Single and combined replacements in an antibody against GroES

A leucine on a strand of the co-chaperonin GroES marks this site, with a tyrosine and a valine extending its hydrophobic surface and acidic residues around the edges. The binder is an antibody Fv.

Target: MTTTSSKVAIKPLEDRIVVQPLDAEQTTASGLVIPDTAKEKPQEGVVLAVGPGRFEDGNRLPLDVSVGDVVLYSKYGGTEVKYNGEEYLVLSARDVLAIVEK

Starting design: VH: QVQLVQSGAEVKKPGASVKVSCKASGYISPITTFNWVRQATGQGLEWMGGMSLLSLTAGYAQKFQGRVTMTTNTAISTAYMELSSLRSEDTAVYYCVRTKFEKLPRRFLFYLDPWGQGTLVTVSS VL: QSVLTQPPSASGTPGQRVTISCSGSSSNIGRDDVSWYQQLPGTAPKLLIYSNNERPSGVPDRFSGSKSGTSASLAIGGLQSEDEADYYCAAAERGIILTYVFGGGTRLTVL

Backbone model:
């Protein structure tokens, strides 16, 4: 019997999403800097997986967020997860502040 | 360097099913998506669907919804595409291809690389 | 039927510059990067350009790409006989997974 490698998928449940944080640049001539004065320091991340949406009163409430979206989120929201040497962030829909449009 | 190696050519009758495999060698990032793209003789490329390794979620082009199933066996680094209720119009070369993810300091890049060698599926009576 | 629009053919003579257009929409090219694929006769497609204008290692610098709005262009300078191939543009679309849309392909003939 061959032992199966433990590559575990991350399937976000309900209204959760998995994001990969984007690195913030220190300064640029045209860069937007979020002030440190806020208790929460919003950050940007790319959405890598989306949950099926919350199930409520017999109905599935799908998320408005898609894989490939860049979202602005509260830095202190969500749970950091390390998986196969990579770091991800699992957020609920309530932690997502906006979809960043280009 | 990742390589994708597909199963051999298949000949099928109308109404049958075909299951094509695609084995990856080398490191496969957990955020990889395996895509299936087909090409009928003398025709263009047609995206059929993909399967995210991160979430094990599949997405299918509307044209194939209900006839196609995409799965993976991560223990052997192999993706599968099964197409049912075959018709003569399904005669094509079927490619698997990885969505390569590349993280840069301020952005992420997504593009299709590498491609498998293709699998000819012939549907004839 | 292709989601992205390319001319079905293009031609040039050795040494010329040829361009291949690719037209899409706000849901694909207008939002996400364009990639280009070269398919030599009897072979699988190969990545030629990614991130609108970047070349992978091994692709000569006479291949270049550009994007403006919902349109993209592939340029081939110093045309050579080995450039005779089919060329496809592609872009991601967002959803429950990243999906892809392709152009119909352009057959380039070197005269």
């Amino acid at each position: 019997m061959t032992t199966t490698s433990s590559k575990v998928a991350i399937k976000p449940l309900e209204d959760r999403i998995v994001v990969q944080p984007l690195d913030a640049e220190q300064t640029t001539a045209s860069g937007l800097v979020i002030p440190d004065t806020a208790k929460e320091k919003p950050q940007e991340g790319v959405v890598l997986a989306v949950g099926p949406g919350r199930f409520e009163d017999g109905n599935r409430l799908p998320l408005d967020v898609s894989v490939g979206d860049v979202v602005l989120y509260s830095k202190y929201g969500g749970t950091e997860v390390k998986y196969n040497g990579e770091e991800y962030l699992v957020l609920s829909a309530r932690d997502v502040l906006a979809i960043v449009e280009k | 360097q990742v390589q994708l190696v597909q199963s051999g050519a298949e000949v099928k009758k109308p109404g049958a099913s075909v299951k094509v495999s695609c084995k990856a060698s080398g490191y496969i990032s957990p955020i990889t998506t395996f895509n299936w793209v087909r090409q009928a003789t003398g025709q263009g490329l047609e995206w059929m669907g993909g399967m995210s390794l991160l979430s094990l979620t599949a997405g299918y082009a509307q044209k194939f919804q209900g006839r196609v199933t995409m799965t993976t066996n991560t223990a052997i680094s192999t993706a599968y595409m099964e197409l049912s209720s075959l018709r003569s119009e399904d005669t094509a070369v079927y490619y698997c291809v990885r969505t390569k993810f590349e993280k840069l300091p301020r952005r992420f890049l997504f593009y299709l690389d590498p491609w498998g060698q293709g699998t000819l599926v012939t549907v004839s009576s | 039927q292709s989601v992205l629009t390319q001319p079905p053919s293009a031609s040039g003579t050795p040494g010329q510059r040829v361009t291949i257009s690719c037209s899409g929409s706000s849901s694909n090219i207008g939002r996400d990067d364009v990639s280009w694929y070269q398919q030599l006769p009897g072979t699988a497609p190969k990545l030629l350009i990614y991130s609108n204008n970047e070349r992978p290692s091994g692709v000569p610098d006479r291949f270049s790409g550009s994007k403006s709005g919902t349109s993209a262009s592939l340029a081939i300078g110093g045309l050579q006989s080995e450039d005779e191939a089919d060329y496809y543009c592609a872009a991601a679309e967002r959803g429950i997974i990243l999906t892809y849309v392709f152009g119909g392909g352009t057959r380039l003939t070197v005269l």

All structures and binding changes here are a computer model's predictions, not observations. H: and L: mark the binder's heavy and light chains, each numbered sequentially, and unprefixed residues belong to the target. Each design is compared with the parent, the best design so far.

At the start, H:Ile31 and H:Leu54 lie against Leu48, and H:Ile31 also meets Tyr88. CDR-H3 covers Val46 and reaches Asp23 and Glu25, while CDR-L3 runs along Val67, Gly68 and Asp69.

Design 1 is H:K103R, in CDR-H3, where the lysine forms a salt bridge with Asp23. The predicted effect is about neutral, and the parent stays. Arginine packs against Gln20 and pairs with Glu86 instead, so one salt bridge seems simply to substitute for another.

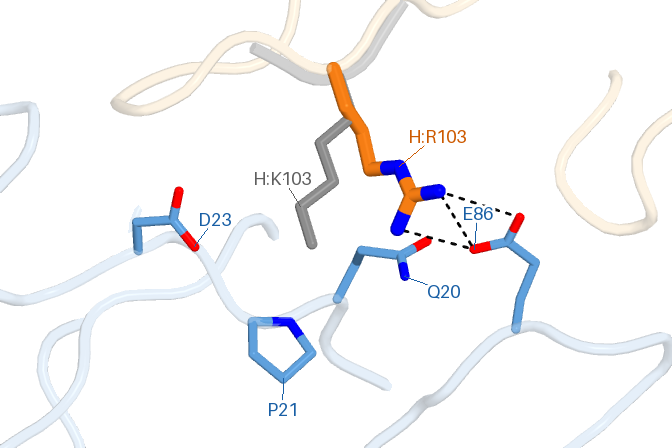
H:K103R near Gln20, Asp23 and Glu86, with the old side chain gray, the new one orange and the target's residues blue. Only one of the repeated predictions is pictured each time, with dashes for its possible hydrogen bonds; only those that persist from model to model count as bonds in the text.

Design 2 is H:I31L + L:R94H. The CDR-H1 isoleucine contacts Leu48 and Tyr88, while the CDR-L3 arginine hydrogen-bonds to the Gly68 backbone and pairs with Asp69. By the score it is far inferior. The model cannot place the antibody reliably. Leucine's different branching may fit the hydrophobic patch poorly, but the two replacements cannot be judged separately here.

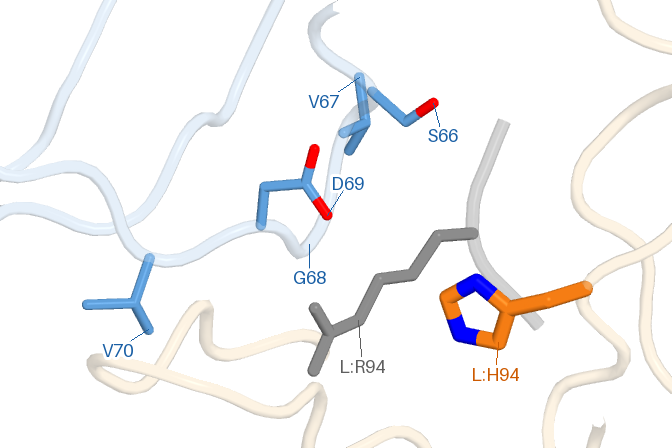
L:R94H laid onto the parent's pose, beside Val67, Gly68 and Asp69.

Design 3 combines H:R107S + H:F110L + L:G95D. H:Arg107 grazes Leu22, H:Phe110 rests on Val46, and L:Gly95 makes a backbone hydrogen bond with Val67. The predicted effect is strongly negative, with no dependable binding mode. An aspartate near Asp69 could be repelled, and leucine offers less surface than phenylalanine, though neither cause is isolated.

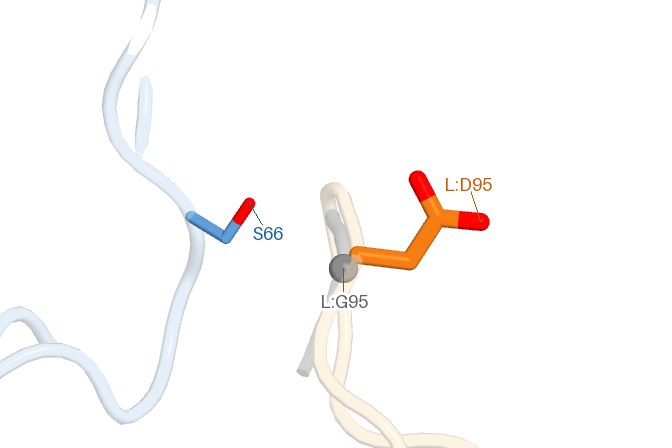
L:G95D near Ser66.

In design 4, H:L53I + H:L56I + L:L98P, three leucines change. In CDR-H2, H:Leu53 brushes Ala9 and H:Leu56 packs against it, while L:Leu98 sits on Val67. The result is much inferior by the score, and its docking is uncertain. Branching next to the backbone, or proline's rigid ring, may distort the loops despite keeping them hydrophobic.

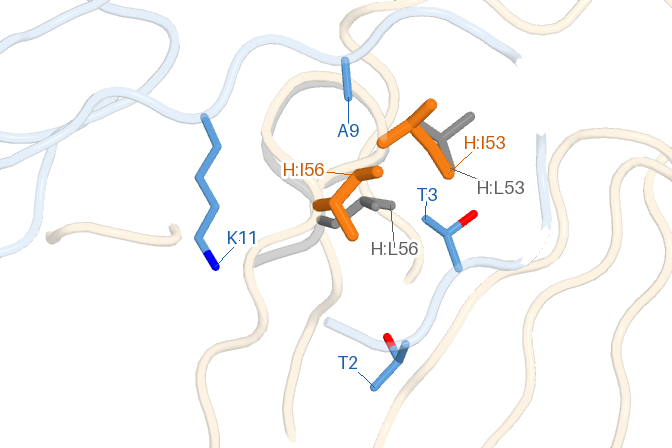
H:L53I + H:L56I with Ala9 and Lys11.

Design 5 is H:L54V + H:P105L + H:F110I. H:Leu54 contacts Ile10 and Leu48 and bonds to the Ile10 backbone, H:Pro105 bonds to the Asp23 backbone, and H:Phe110 covers Val46. A large negative effect is predicted. No trustworthy complex emerges, perhaps because two hydrophobic contacts shrink just as CDR-H3 loses a stiffening proline.

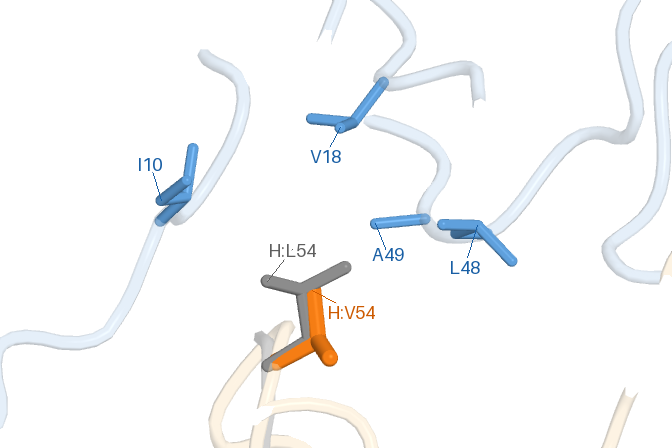
H:L54V overlaid on the parent's pose, near Ile10, Val18 and Leu48.

Design 6 carries H:F108Y + L:R31A + L:L98S. H:Phe108 lies across Gln20, Leu22 and Val46, L:Arg31 skims Glu101 and Lys102, and L:Leu98 contacts Val67. It is far inferior by the score, without a credible pose. Putting hydroxyl groups into two largely nonpolar contacts is a plausible cost, since a buried hydroxyl needs a hydrogen-bond partner.

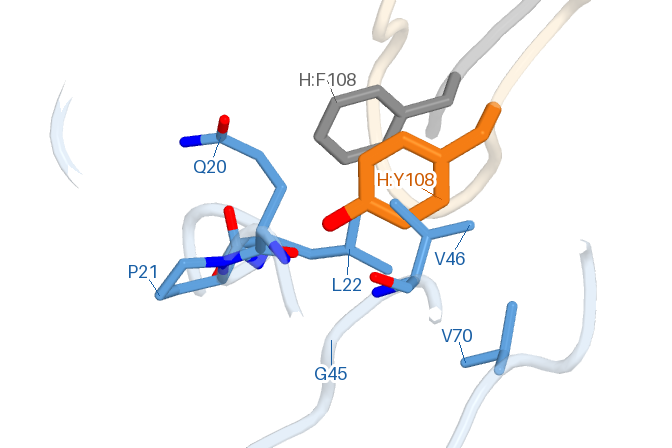
H:F108Y placed on the parent's pose, among Gln20, Leu22 and Val46.

Design 7 is H:P30Q + H:L53Q. The CDR-H1 proline leans on Tyr83, and the leucine only brushes Ala9. The predicted effect is positive, and this becomes the parent. H:Gln30 hydrogen-bonds to the Val8 backbone, while H:Gln53 makes no lasting contact. H:Leu54 now also reaches Tyr88, though H:Pro105 loses its bond to Asp23. Glutamine's amide suits an exposed backbone and may explain the gain, but neither replacement is tested alone.

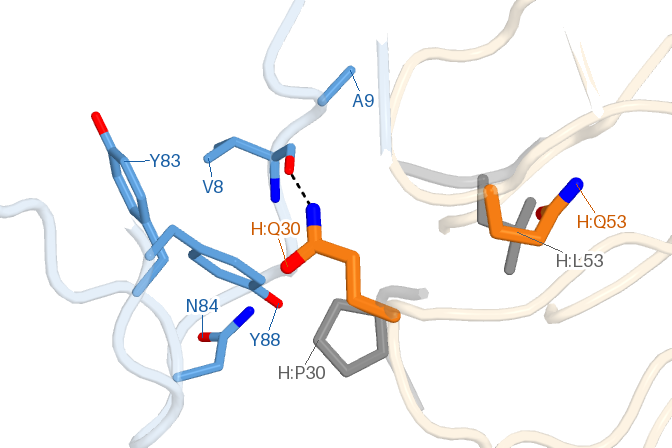
H:P30Q + H:L53Q with Val8, Ala9, Tyr83 and Tyr88.

Design 8 pairs H:S29D + L:G95Y. The serine lies just within reach of Glu86, and the glycine bonds to the Val67 backbone. By the score the pair is greatly inferior, and the model settles on no clear placement. Aspartate may repel Glu86, and tyrosine may crowd a close backbone approach.

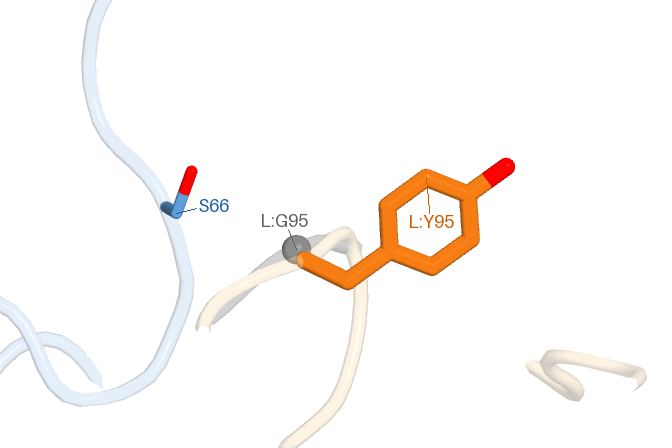
L:G95Y near Ser66.

Design 9, H:S55T + H:L56M, alters CDR-H2, where the serine lightly touches Ala9, Ile10, Lys11 and Ala49 and the leucine packs on Ala9. Its predicted effect is negative. Both new residues keep those contacts, and H:Arg106 even regains a salt bridge with Glu25 that the starting design has. The contacts do not explain the loss.

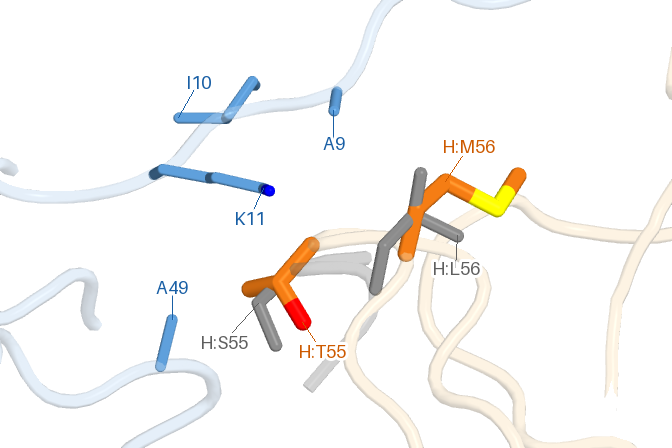
H:S55T + H:L56M beside Ala9, Ile10, Lys11 and Ala49.

Design 10 is L:R94S alone. In this parent the arginine lies along Gly68 and Asp69 and forms a salt bridge with the latter. The score marks it as far inferior, and no reliable pose remains. Serine is probably too short to cover this stretch or reach the carboxylate, which points to an anchoring role for the position.

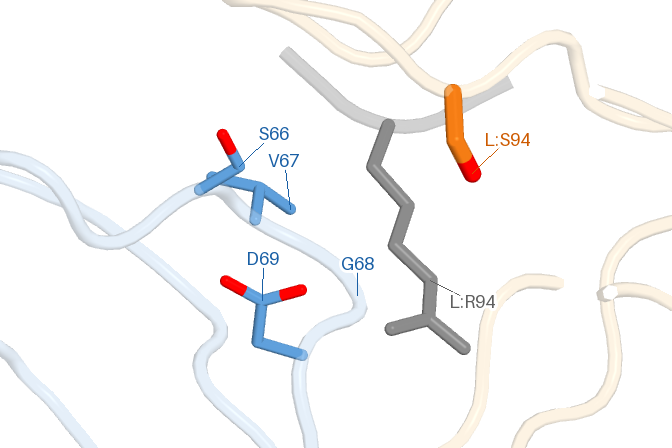
L:R94S laid onto the parent's pose, by Val67, Gly68 and Asp69.

Design 11 makes the replacement H:S29W, at the serine that grazes Glu86. The predicted effect is strongly negative. The antibody shifts, and tryptophan only skims Lys7 and Asn84. H:Gln30 loses its bond to Val8, and H:Leu54 leaves Tyr88. The large ring apparently displaces useful neighbours while adding little of its own.

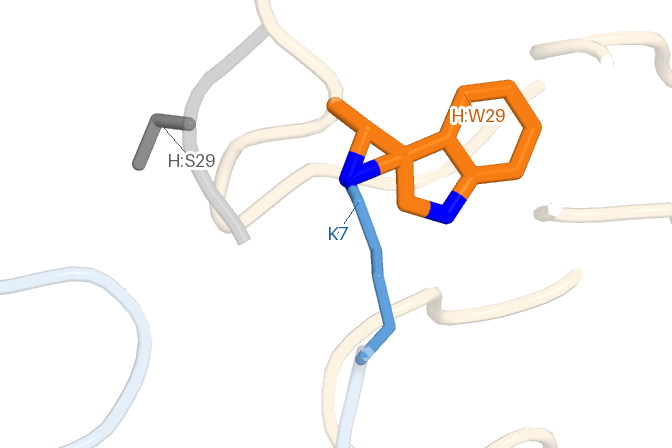
H:S29W near Lys7, with the parent laid onto the new pose.

Design 12 is H:L54V + H:R106K + H:R107I. The leucine now contacts Ile10, Leu48 and Tyr88. Both arginines brush Leu22, and H:Arg106 also brushes Glu25. This design is much inferior by the score. Valine keeps the Ile10 backbone bond and the Leu48 contact, but no longer packs on Ile10 or Tyr88, and neither new CDR-H3 residue holds a contact. H:Ser29 gains a hydrogen bond to Glu86 and H:Gln30 meets Lys7, without making up the difference. The shorter side chain at H:54 is a likely contributor, though it is not isolated.

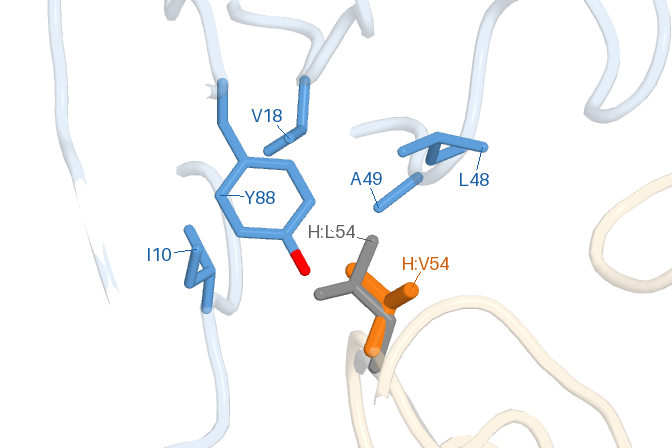
H:L54V among Ile10, Val18, Leu48 and Tyr88.

Design 13 tries H:R106T, at the arginine loosely touching Leu22 and Glu25. It is about level with the parent by the score, and the parent stays. Threonine grazes Leu22, Asp23 and Glu25, and H:Pro105 recovers its backbone bond with Asp23. The arginine's charge seems to add little in this pose.

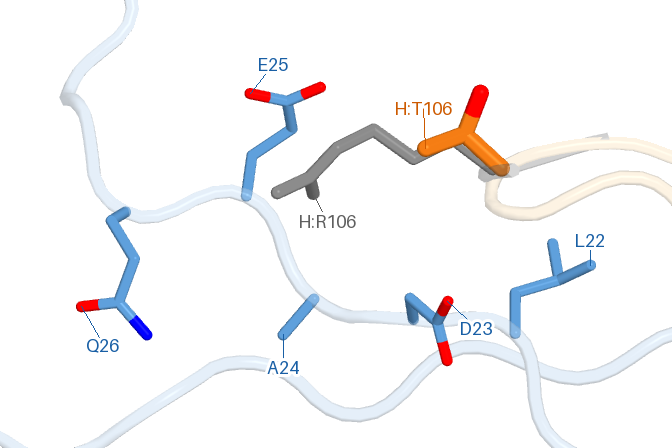
H:R106T along Leu22, Asp23, Ala24 and Glu25.

Design 14 joins H:R106I + L:R94G + L:G95T. H:Arg106 has only its light contacts, L:Arg94 pairs with Asp69, and L:Gly95 bonds to Val67. The predicted effect is large and negative, with the docking unresolved. Given design 10, removing the side chain at L:94 could be enough to account for it.

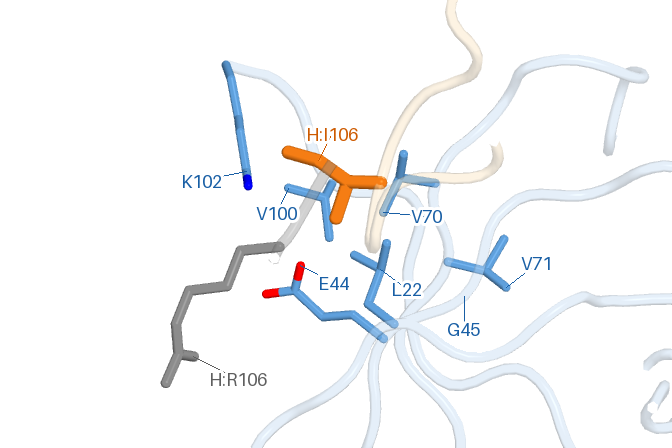
H:R106I overlaid on the parent's pose, near Leu22, Glu44 and Lys102.

Design 15 is H:Q30H + L:I97W. The glutamine bonds to the Val8 backbone, and the CDR-L3 isoleucine just reaches Val67. By the score it is inferior. Histidine packs against Tyr83 and Tyr88 but gives up the hydrogen bond, tryptophan still only grazes Val67, and H:Thr57 picks up Lys11. Ring packing at H:30 may be worth less than the backbone bond, although the tryptophan could share the blame.

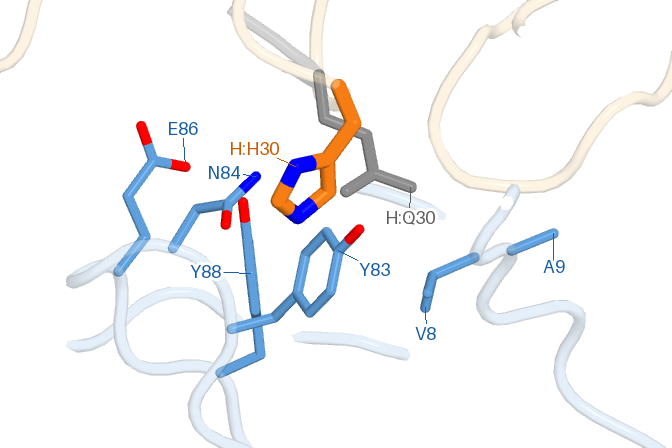
H:Q30H with Val8, Tyr83 and Tyr88.

Design 16 is H:Q30P + H:K100V + H:E102I. H:Gln30 holds Val8, whereas the two charged CDR-H3 residues have no stable target contact. A strongly negative effect is predicted, and the placement is unreliable. Proline cannot donate the bond to Val8, but the starting design docks with proline there. Two branched hydrophobic residues may therefore also be upsetting the shape of CDR-H3.

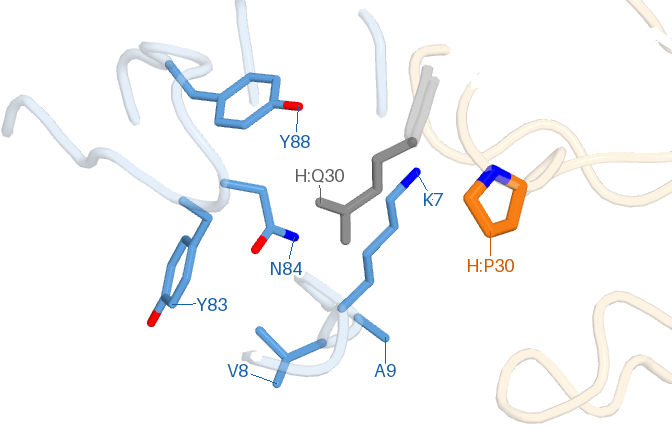
H:Q30P placed on the parent's pose, near Lys7, Val8 and Tyr83.

Design 17 is H:F108M, where the ring now rests on Leu22 and Val46. It is superior by the score and becomes the parent. Methionine keeps only Val46, but its surroundings change. H:Arg106 gains a backbone bond with Asp23 and a salt bridge with Glu44, H:Gln30 packs on Lys7, and H:Lys103 loses its salt bridge with Asp23. A slimmer, flexible hydrophobic side chain probably lets CDR-H3 settle more favorably.

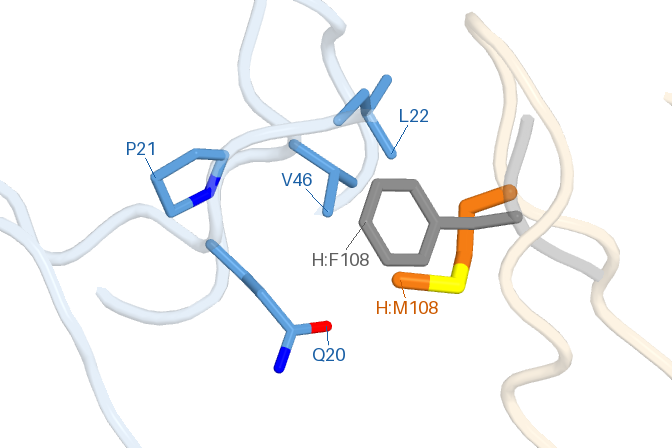
H:F108M beside Gln20, Pro21, Leu22 and Val46.

Design 18 is H:F34Y + L:R94H + L:L98V. H:Phe34 has no regular target contact, L:Arg94 packs along Gly68 and forms its salt bridge with Asp69, and L:Leu98 sits on Val67. The predicted effect is positive, and all three are kept. H:Tyr34 stays off the target, and L:Val98 retains Val67. L:His94 packs on Val67 and Gly68 and hydrogen-bonds to Asp69, while H:Arg107 no longer lies close to the like-charged Lys102. Better packing and less repulsion may both help, but no replacement can take sole credit. Histidine is evidently acceptable at L:94 here, so the loss in design 2 may stem from H:I31L or from the different parent.

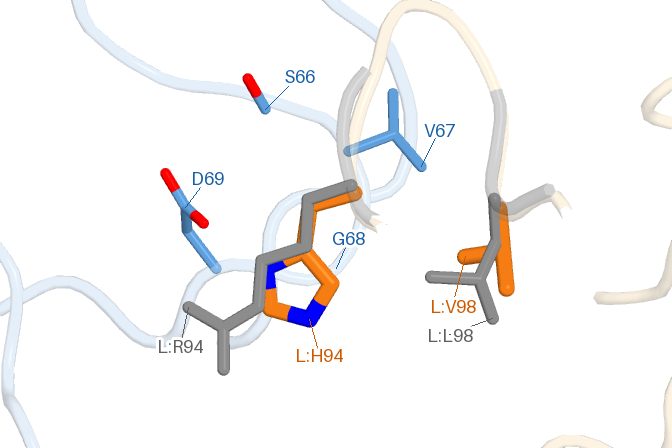
L:R94H + L:L98V along Ser66, Val67, Gly68 and Asp69.

Design 18 is the best overall, far superior to the start by the score and with a confidently predicted interface. It carries H:P30Q + H:F34Y + H:L53Q + H:F108M + L:R94H + L:L98V.

Final design: VH: QVQLVQSGAEVKKPGASVKVSCKASGYISQITTYNWVRQATGQGLEWMGGMSQLSLTAGYAQKFQGRVTMTTNTAISTAYMELSSLRSEDTAVYYCVRTKFEKLPRRMLFYLDPWGQGTLVTVSS VL: QSVLTQPPSASGTPGQRVTISCSGSSSNIGRDDVSWYQQLPGTAPKLLIYSNNERPSGVPDRFSGSKSGTSASLAIGGLQSEDEADYYCAAAEHGIIVTYVFGGGTRLTVL

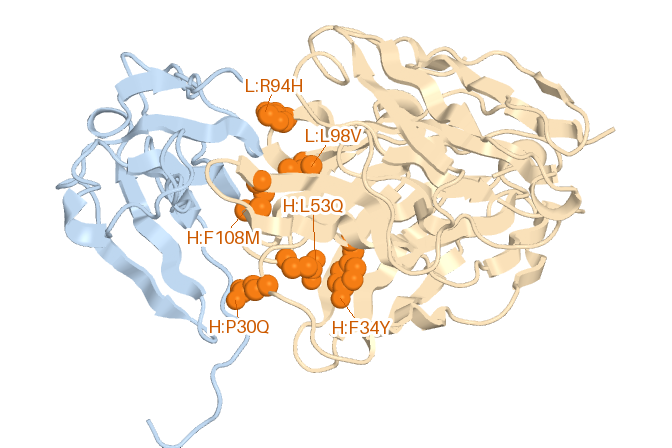
The whole final complex, with the target pale blue, the binder pale orange and the side chains that differ from the start as orange spheres.

For this target, the predictions favor a hydrophobic centre bordered by hydrogen bonds to the backbone. H:Ile31 and H:Leu54 cover Leu48 and Tyr88, with H:Phe101 joining on Leu48 and H:Leu56 on Ala9. Glutamine at H:30 reaches the Val8 backbone, H:Leu54 bonds to Ile10, and H:Ser55 to Lys11. Over Val46, flexible methionine at H:108 is preferred to phenylalanine. H:Lys103 and H:Arg106 follow the stretch from Gln20 to Glu25, with the arginine also pairing with Glu44, though both positions tolerate a replacement in earlier parents.

Along Val67 to Asp69, the predictions favor a side chain at L:94 that both packs and reaches the carboxylate, as histidine and arginine do. They also favor glycine at L:95 and an aliphatic residue at L:98, with H:Phe110 against Gly68 nearby. The clearest things to avoid are a very short side chain at L:94 and a bulky one at H:29. Shortening H:Leu54, replacing L:Gly95 and adding hydroxyl groups to the hydrophobic contacts also look unfavorable, but that evidence comes only from combined replacements.